Designing a minibinder for a bacterial four-helix bundle protein

The target is a bacterial four-helix bundle protein: MFDFENLEVYKKAKAFNAAVNRSVLRIETLDGVTKNQLRRASLSIVLNIAEGTSRFSKPDRRNFCVIARGSVFECVAVFDILKDNGQLSPEEFTTLYATAEEMSKMLFAMIRNLEN

The starting binder is: QNVTLEEFKELIERGKEAAEKEKAAGADAEEMDDLMLQLDDLLEFKEKQGSSPVRLPVMRDVMEMHGMGDAFEEIIEEFNQ

Modelled complex:
Amino acid sequence: MFDFENLEVYKKAKAFNAAVNRSVLRIETLDGVTKNQLRRASLSIVLNIAEGTSRFSKPDRRNFCVIARGSVFECVAVFDILKDNGQLSPEEFTTLYATAEEMSKMLFAMIRNLEN
Amino acid sequence: QNVTLEEFKELIERGKEAAEKEKAAGADAEEMDDLMLQLDDLLEFKEKQGSSPVRLPVMRDVMEMHGMGDAFEEIIEEFNQ
């Protein structure tokens, strides 16, 4: 009996998405195109982790983890730009980056375990 | 709980209706608009996966994140009647 709700990486993805929605997407100077890109990328992490757990084959599960990890990188790239432009505080960047790095490492381990 | 994609689409619409009702009642409009956009994104994602059974905890988690967990539970209770 396995439930994606109990996966540590899923819990981190939910918290990350909540943090993005509560702070980064509320930045006053954030343009609409960037806001939409980040909103979709952040949610994509959650959705792909959850969807992967519903799949029976290892190649399917692995692919969803790869997509989720790519979405983590997309979020970090946006955060880095916002930090450099002064739109995201160093403190918020550091917290978000640490969570993103943990998720990336967990997803990478999952991807490696699903190769065979 | 698993539902069909068609049932899930109906649940998403009810979630968006609940968000519109809360917005009309004075809730944070930006919060409710963001919720409705995420519900649309979730439906679009599941539509791309085909007609596989849909697992509802992700919708619950999205609604809870925006303060709408009670509305989700009411929607599910009505659906299960």

All structures and binding outcomes here are computed predictions, and none has been checked by experiment.

1. What would you expect replacing the binder's Leu37 with Gln and Val58 with Phe to do to binding? Probably weaken it greatly, the prediction says. In the starting binder, Leu37 rests on target Arg39, and Val58 on target Phe4 and Leu47. The new design has no reliable placement, so its contacts cannot show which replacement is responsible. The starting binder remains the incumbent, the best design so far.

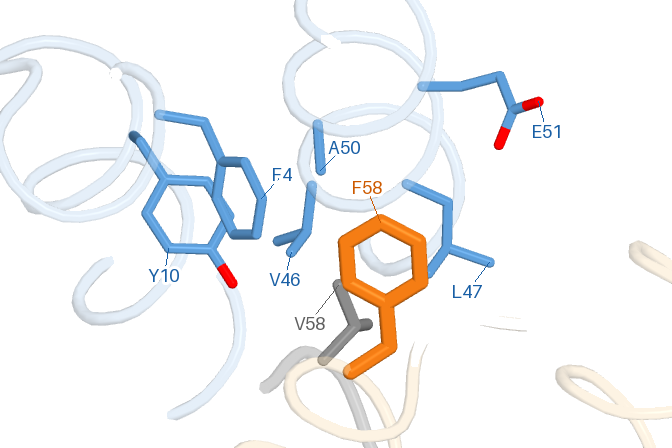
Val58 to Phe near target Phe4 and Leu47, with the old side chain gray, the new one orange and target residues blue. These views use one predicted model apiece and draw its polar contacts as dashes; a bond that most other predictions lack is treated as absent in the text.

2. Is the design with Asp41 to Thr, Arg55 to Trp and Val62 to Ile an improvement? No, it is predicted to be on par. Position 41 trades salt bridges with target Arg39 and Arg40 for packing on Arg40 and Leu43, and Ile62 also settles against target Leu43. Binder position 55 leaves target Phe4, Ala50, Thr53 and Ser54 for Leu47. New packing may offset the lost polar contacts, and the incumbent stays.

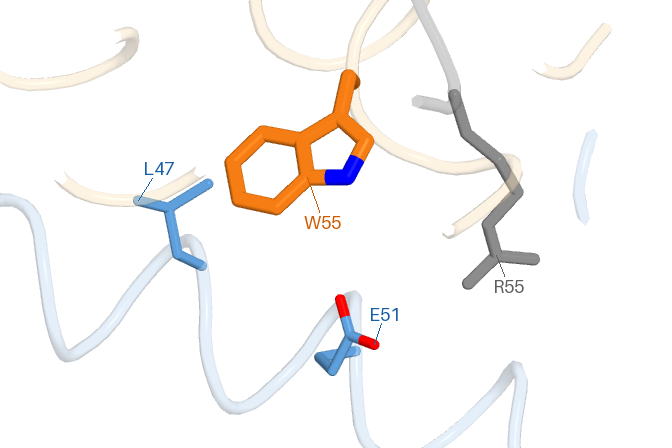
Arg55 to Trp near target Leu47 and Glu51, with the old binder laid onto the new pose.

3. Suppose you are considering ordering Gln49 to His with Met65 to Tyr: does it bind better or worse than the incumbent? Much worse, by prediction, so neither is kept. His49 still hydrogen-bonds to target Arg55 but loses the packing on Glu51 and Phe64. Tyr65 only grazes target Ala18, Asn21 and Arg22, which methionine engages. Either loss could matter.

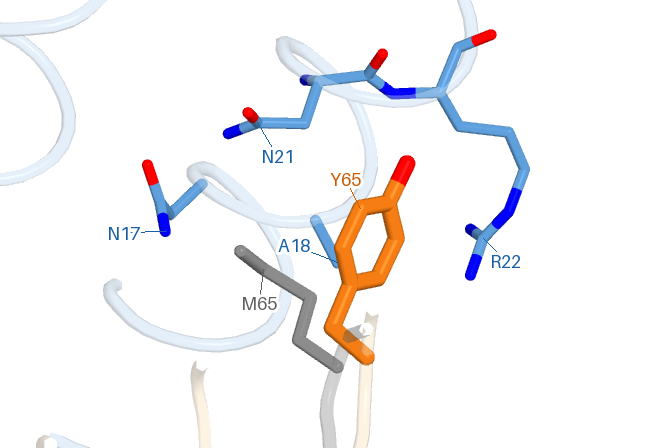
Met65 to Tyr beside target Asn17, Ala18, Asn21 and Arg22.

4. How would you expect Leu42 to Met, Asp61 to Arg and Val62 to Glu to affect binding? They are predicted to weaken it sharply, and are dropped. In the incumbent, Leu42 meets target Leu47, Val62 skims target Leu43, and Asp61 bonds with target Tyr10 and Lys14. No dependable complex emerges for this design. Arginine may repel that lysine, though its effect is not isolated.

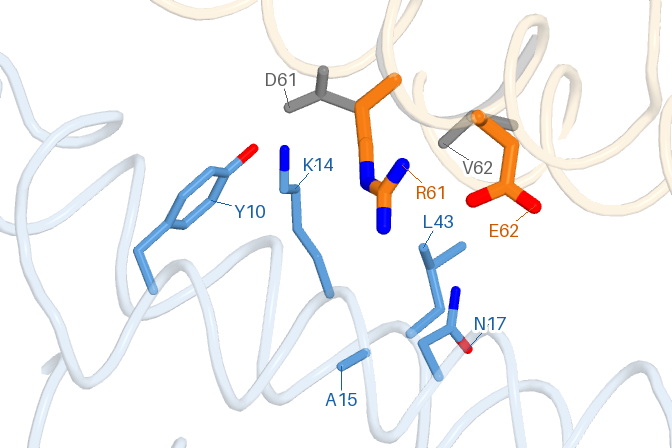
Asp61 to Arg and Val62 to Glu, laid onto the earlier pose near target Tyr10, Lys14 and Leu43.

5. Does Asp41 to Arg with Gln49 to Glu improve on the incumbent? No, predicted binding takes a large step backward, and the incumbent stands. Asp41 pairs with target Arg39 and Arg40, while Gln49 lies against target Glu51. Each replacement would bring like charges together, a plausible cause, although the new binding arrangement is too uncertain to read.

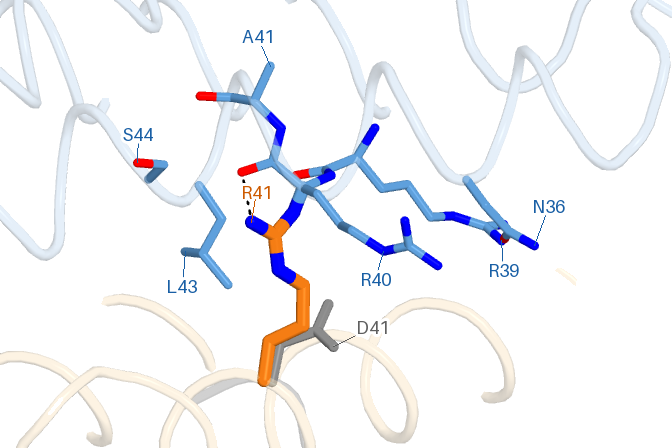
Asp41 to Arg near target Arg39, Arg40 and Leu43.

6. Would Gln49 to Thr with His66 to Phe bind better or worse? Better; predicted binding improves. Thr49 only brushes target Glu51, Arg55 and Phe64, which glutamine contacts properly, and Phe66, like histidine, hardly reaches target Asn21. Binder Glu31 also loses its salt bridges to target Arg22 and Arg26. The contacts do not explain the gain, but this design becomes the incumbent.

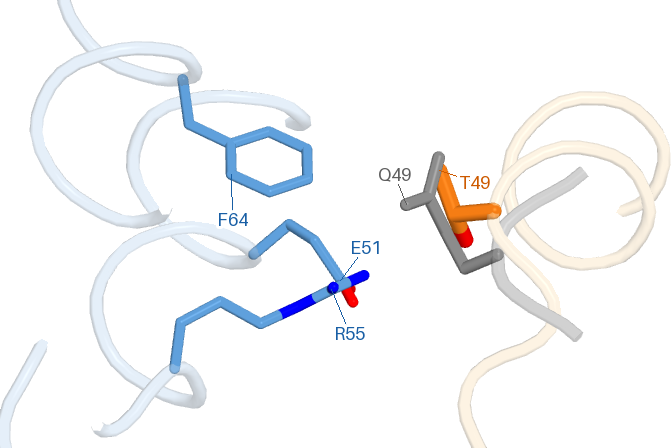
Gln49 to Thr beside target Glu51, Arg55 and Phe64.

7. What, if anything, should Asp41 to Glu with Phe45 to Gln do to binding? The prediction is a severe weakening, so both are discarded. Asp41 faces target Arg39 and Arg40, and the Phe45 ring covers target Leu47, Asn48 and Glu51. The new design cannot be placed with confidence. Losing the ring seems the likelier cause, but the longer acid may also fit poorly.

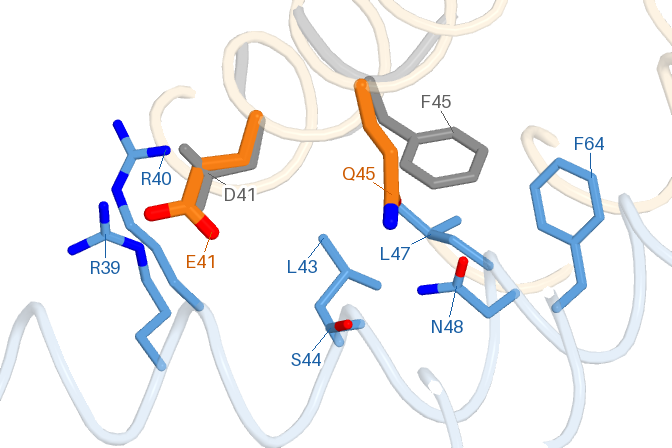
Phe45 to Gln and Asp41 to Glu, laid onto the earlier pose near target Arg39, Arg40, Leu47 and Asn48.

8. Is the design with Gln38 to Asn, Thr49 to Lys and Ser51 to Gln an improvement? Yes, a predicted improvement, and the new incumbent. Lys49 packs against target Phe64 and makes a backbone hydrogen bond with target Arg55, on which binder Gln51 now leans, whereas serine bonds to target Glu51. Asn38 stays on target Arg39 and Leu43 but gives up a hydrogen bond to Asn21. No single replacement can take the credit.

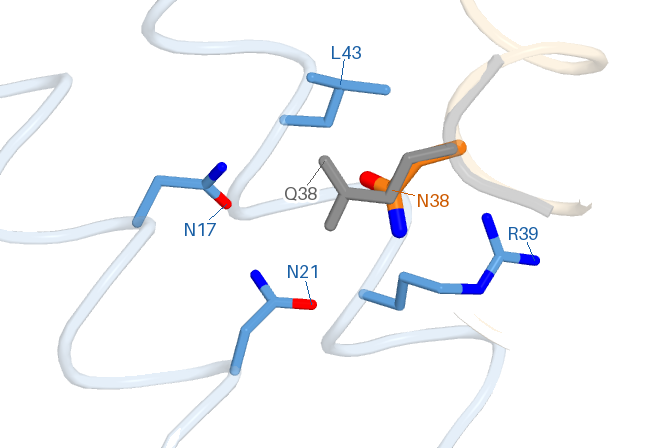
Gln38 to Asn among target Asn21, Arg39 and Leu43.

9. If you order Lys48 to Gln, should you expect better or worse binding? Better, according to the prediction, and Gln48 is carried forward. Neither side chain at this position in the binder's second helix touches the target consistently, so contacts offer no explanation. Removing a positive charge may help against an arginine-rich surface.

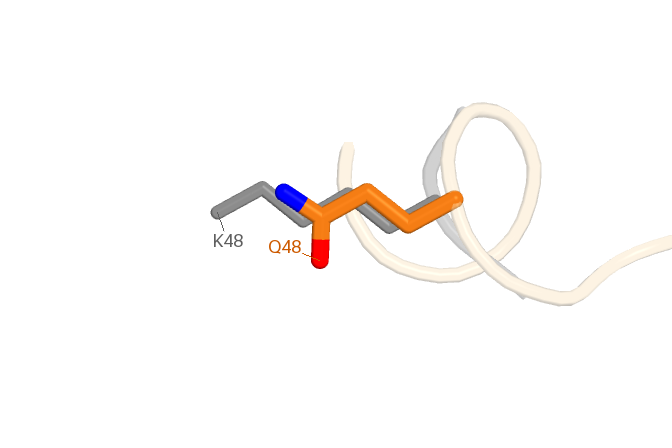
Lys48 to Gln, with no target residue close enough to draw.

10. What would you expect from Asp34 to Gln, Leu37 to Asp and Gly50 to Trp? Far weaker predicted binding, leaving the incumbent in place. The replacements remove the acid paired with target Lys35 and the leucine on target Arg39, and add bulk to a loop near target Glu51 and Arg55. Without a trustworthy modelled complex, any of them could be to blame.

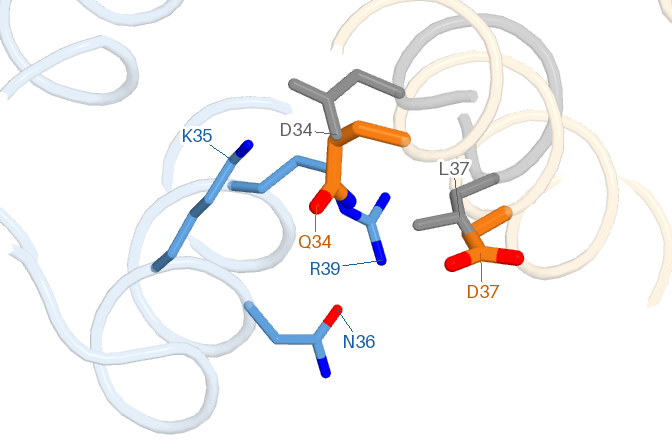
Asp34 to Gln and Leu37 to Asp, laid onto the earlier pose near target Lys35, Asn36 and Arg39.

11. Is Pro57 to Ile an improvement over the incumbent? No, it is a large predicted setback, so proline stays. Both residues lie against target Phe2, Phe4 and Glu5, but other contacts slip, including binder Arg55 on target Phe2 and the hydrogen bond from Asn38 to target Arg39. Proline's rigidity may set the shape of the start of the third helix.

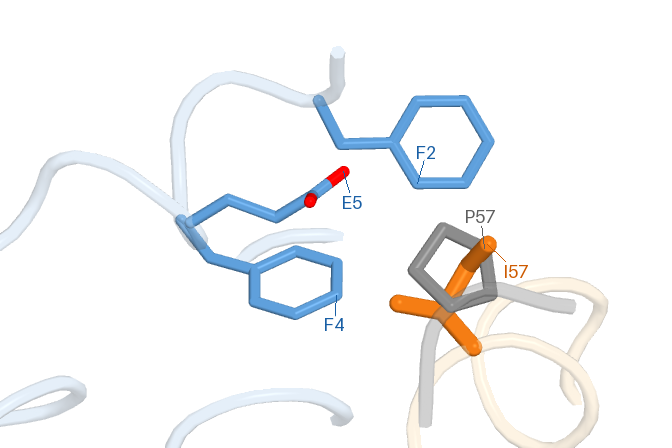
Pro57 to Ile against target Phe2, Phe4 and Glu5.

12. Does Gly50 to Tyr bind better or worse? Worse; predicted binding drops steeply, and glycine is retained. Glycine scarcely reaches the target, whereas tyrosine hydrogen-bonds to its Asn48 and presses on its Glu51 and Phe64. However, binder Arg55 leaves target Phe2 and Phe4, and binder Gln51 leaves target Arg55. The added bulk may disturb the loop.

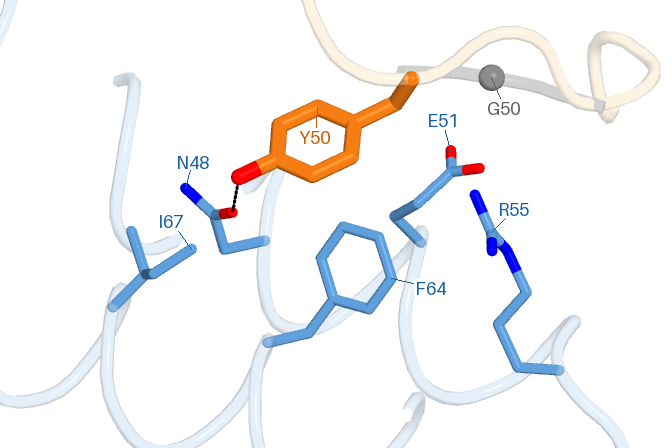
Gly50 to Tyr near target Asn48, Glu51, Arg55 and Phe64.

13. How should Asn38 to Gln with Lys46 to Glu change binding? They are expected to weaken it greatly, and neither is adopted. Position 38 exchanges target Arg39 and Leu43 for a hydrogen bond to Asn21. Reversing the charge at 46 breaks its salt bridge to target Glu51; binder Lys49 takes over that pairing, apparently without making up for the losses.

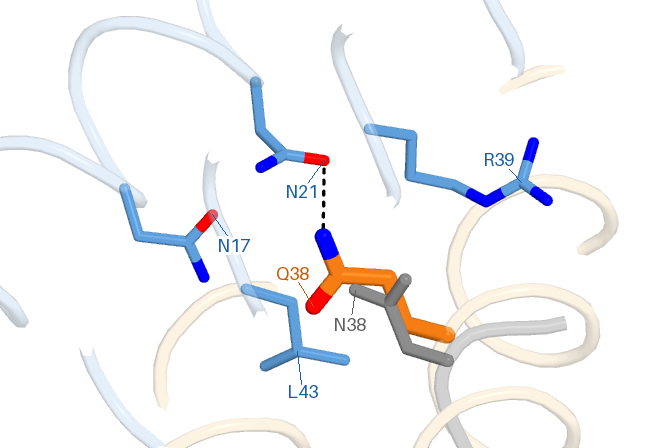
Asn38 to Gln among target Asn17, Asn21, Arg39 and Leu43.

14. Does Val62 to Trp improve on the incumbent? No, it is predicted to be far worse, so valine remains. Valine just grazes target Leu43, while tryptophan hydrogen-bonds to target Tyr10 and reaches Leu47 and Ala50. Meanwhile, binder Pro57 and Arg60 lose hold of target Glu5, suggesting that the large ring displaces its neighbors.

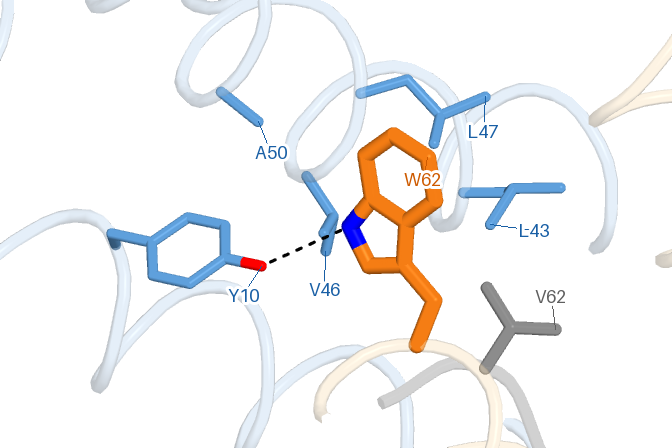
Val62 to Trp near target Tyr10, Leu43, Leu47 and Ala50.

15. Would ordering Asp28 to Glu, Arg60 to Asn and Asp61 to Leu give you a better or worse binder? A much worse one, as computed, and the incumbent holds. The original residues form salt bridges with target Arg26, Glu5 and Lys14, respectively. The new design finds no convincing position on the target, perhaps because the charges at 60 and 61 are gone.

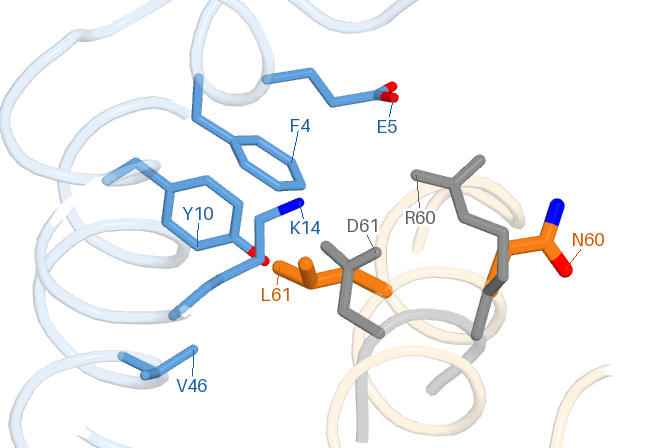
Asp61 to Leu and Arg60 to Asn, laid onto the earlier pose near target Glu5, Tyr10 and Lys14.

16. What would you expect Met65 to Gln to do to binding? It is predicted to weaken it greatly, so methionine is kept. Methionine lies along target Lys14 and Asn17, whereas glutamine hydrogen-bonds to target Asn17 and Asn21. The binder shifts, losing the Glu30 salt bridge to target Arg26 and the Asn38 hydrogen bond to target Arg39. The new polar contacts may draw it out of register.

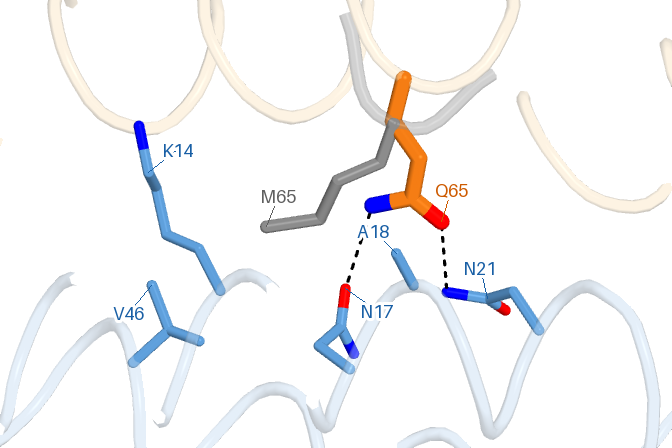
Met65 to Gln beside target Lys14, Asn17, Ala18 and Asn21.

The best overall is design 9, which carries Gln38 to Asn, Lys48 to Gln, Gln49 to Lys, Ser51 to Gln and His66 to Phe. Its interface is confidently modelled, and it is predicted to bind far better than the starting binder.

Its sequence is: QNVTLEEFKELIERGKEAAEKEKAAGADAEEMDDLMLNLDDLLEFKEQKGQSPVRLPVMRDVMEMFGMGDAFEEIIEEFNQ

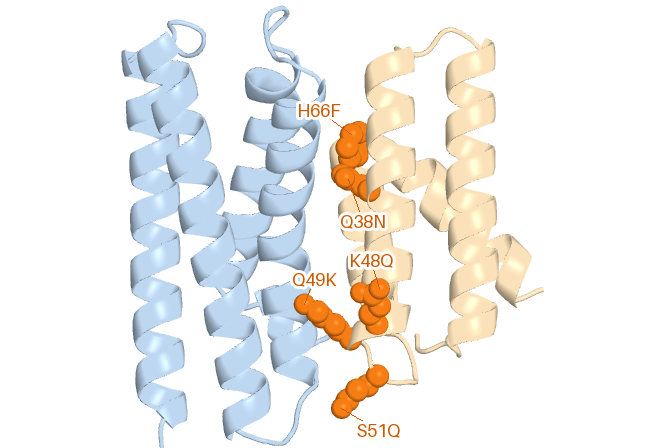
The final complex, with the target pale blue, the binder pale orange and side chains that differ from the start as orange spheres.

The predictions favor a binder that complements this target's charges. Binder acids at 28, 30, 34 and 41 face target Arg26, Lys35 and Arg39, while binder Lys46, Arg60 and Asp61 pair with target Glu51, Glu5 and Lys14. Nonpolar packing comes from Leu42 and Phe45 on target Leu47, Pro57 and Val58 on target Phe4, and a flexible Met65 along target Lys14 and Asn17. Asn38, Lys49 and Gln51 are favored as a group, and neutral Gln48 on its own.

The predictions disfavor isoleucine at 57, glutamine at 65, and large rings at 50 or 62, even where these add contacts. Designs that reverse the charge at 41, 46 or 61 also fare badly, though always alongside other replacements.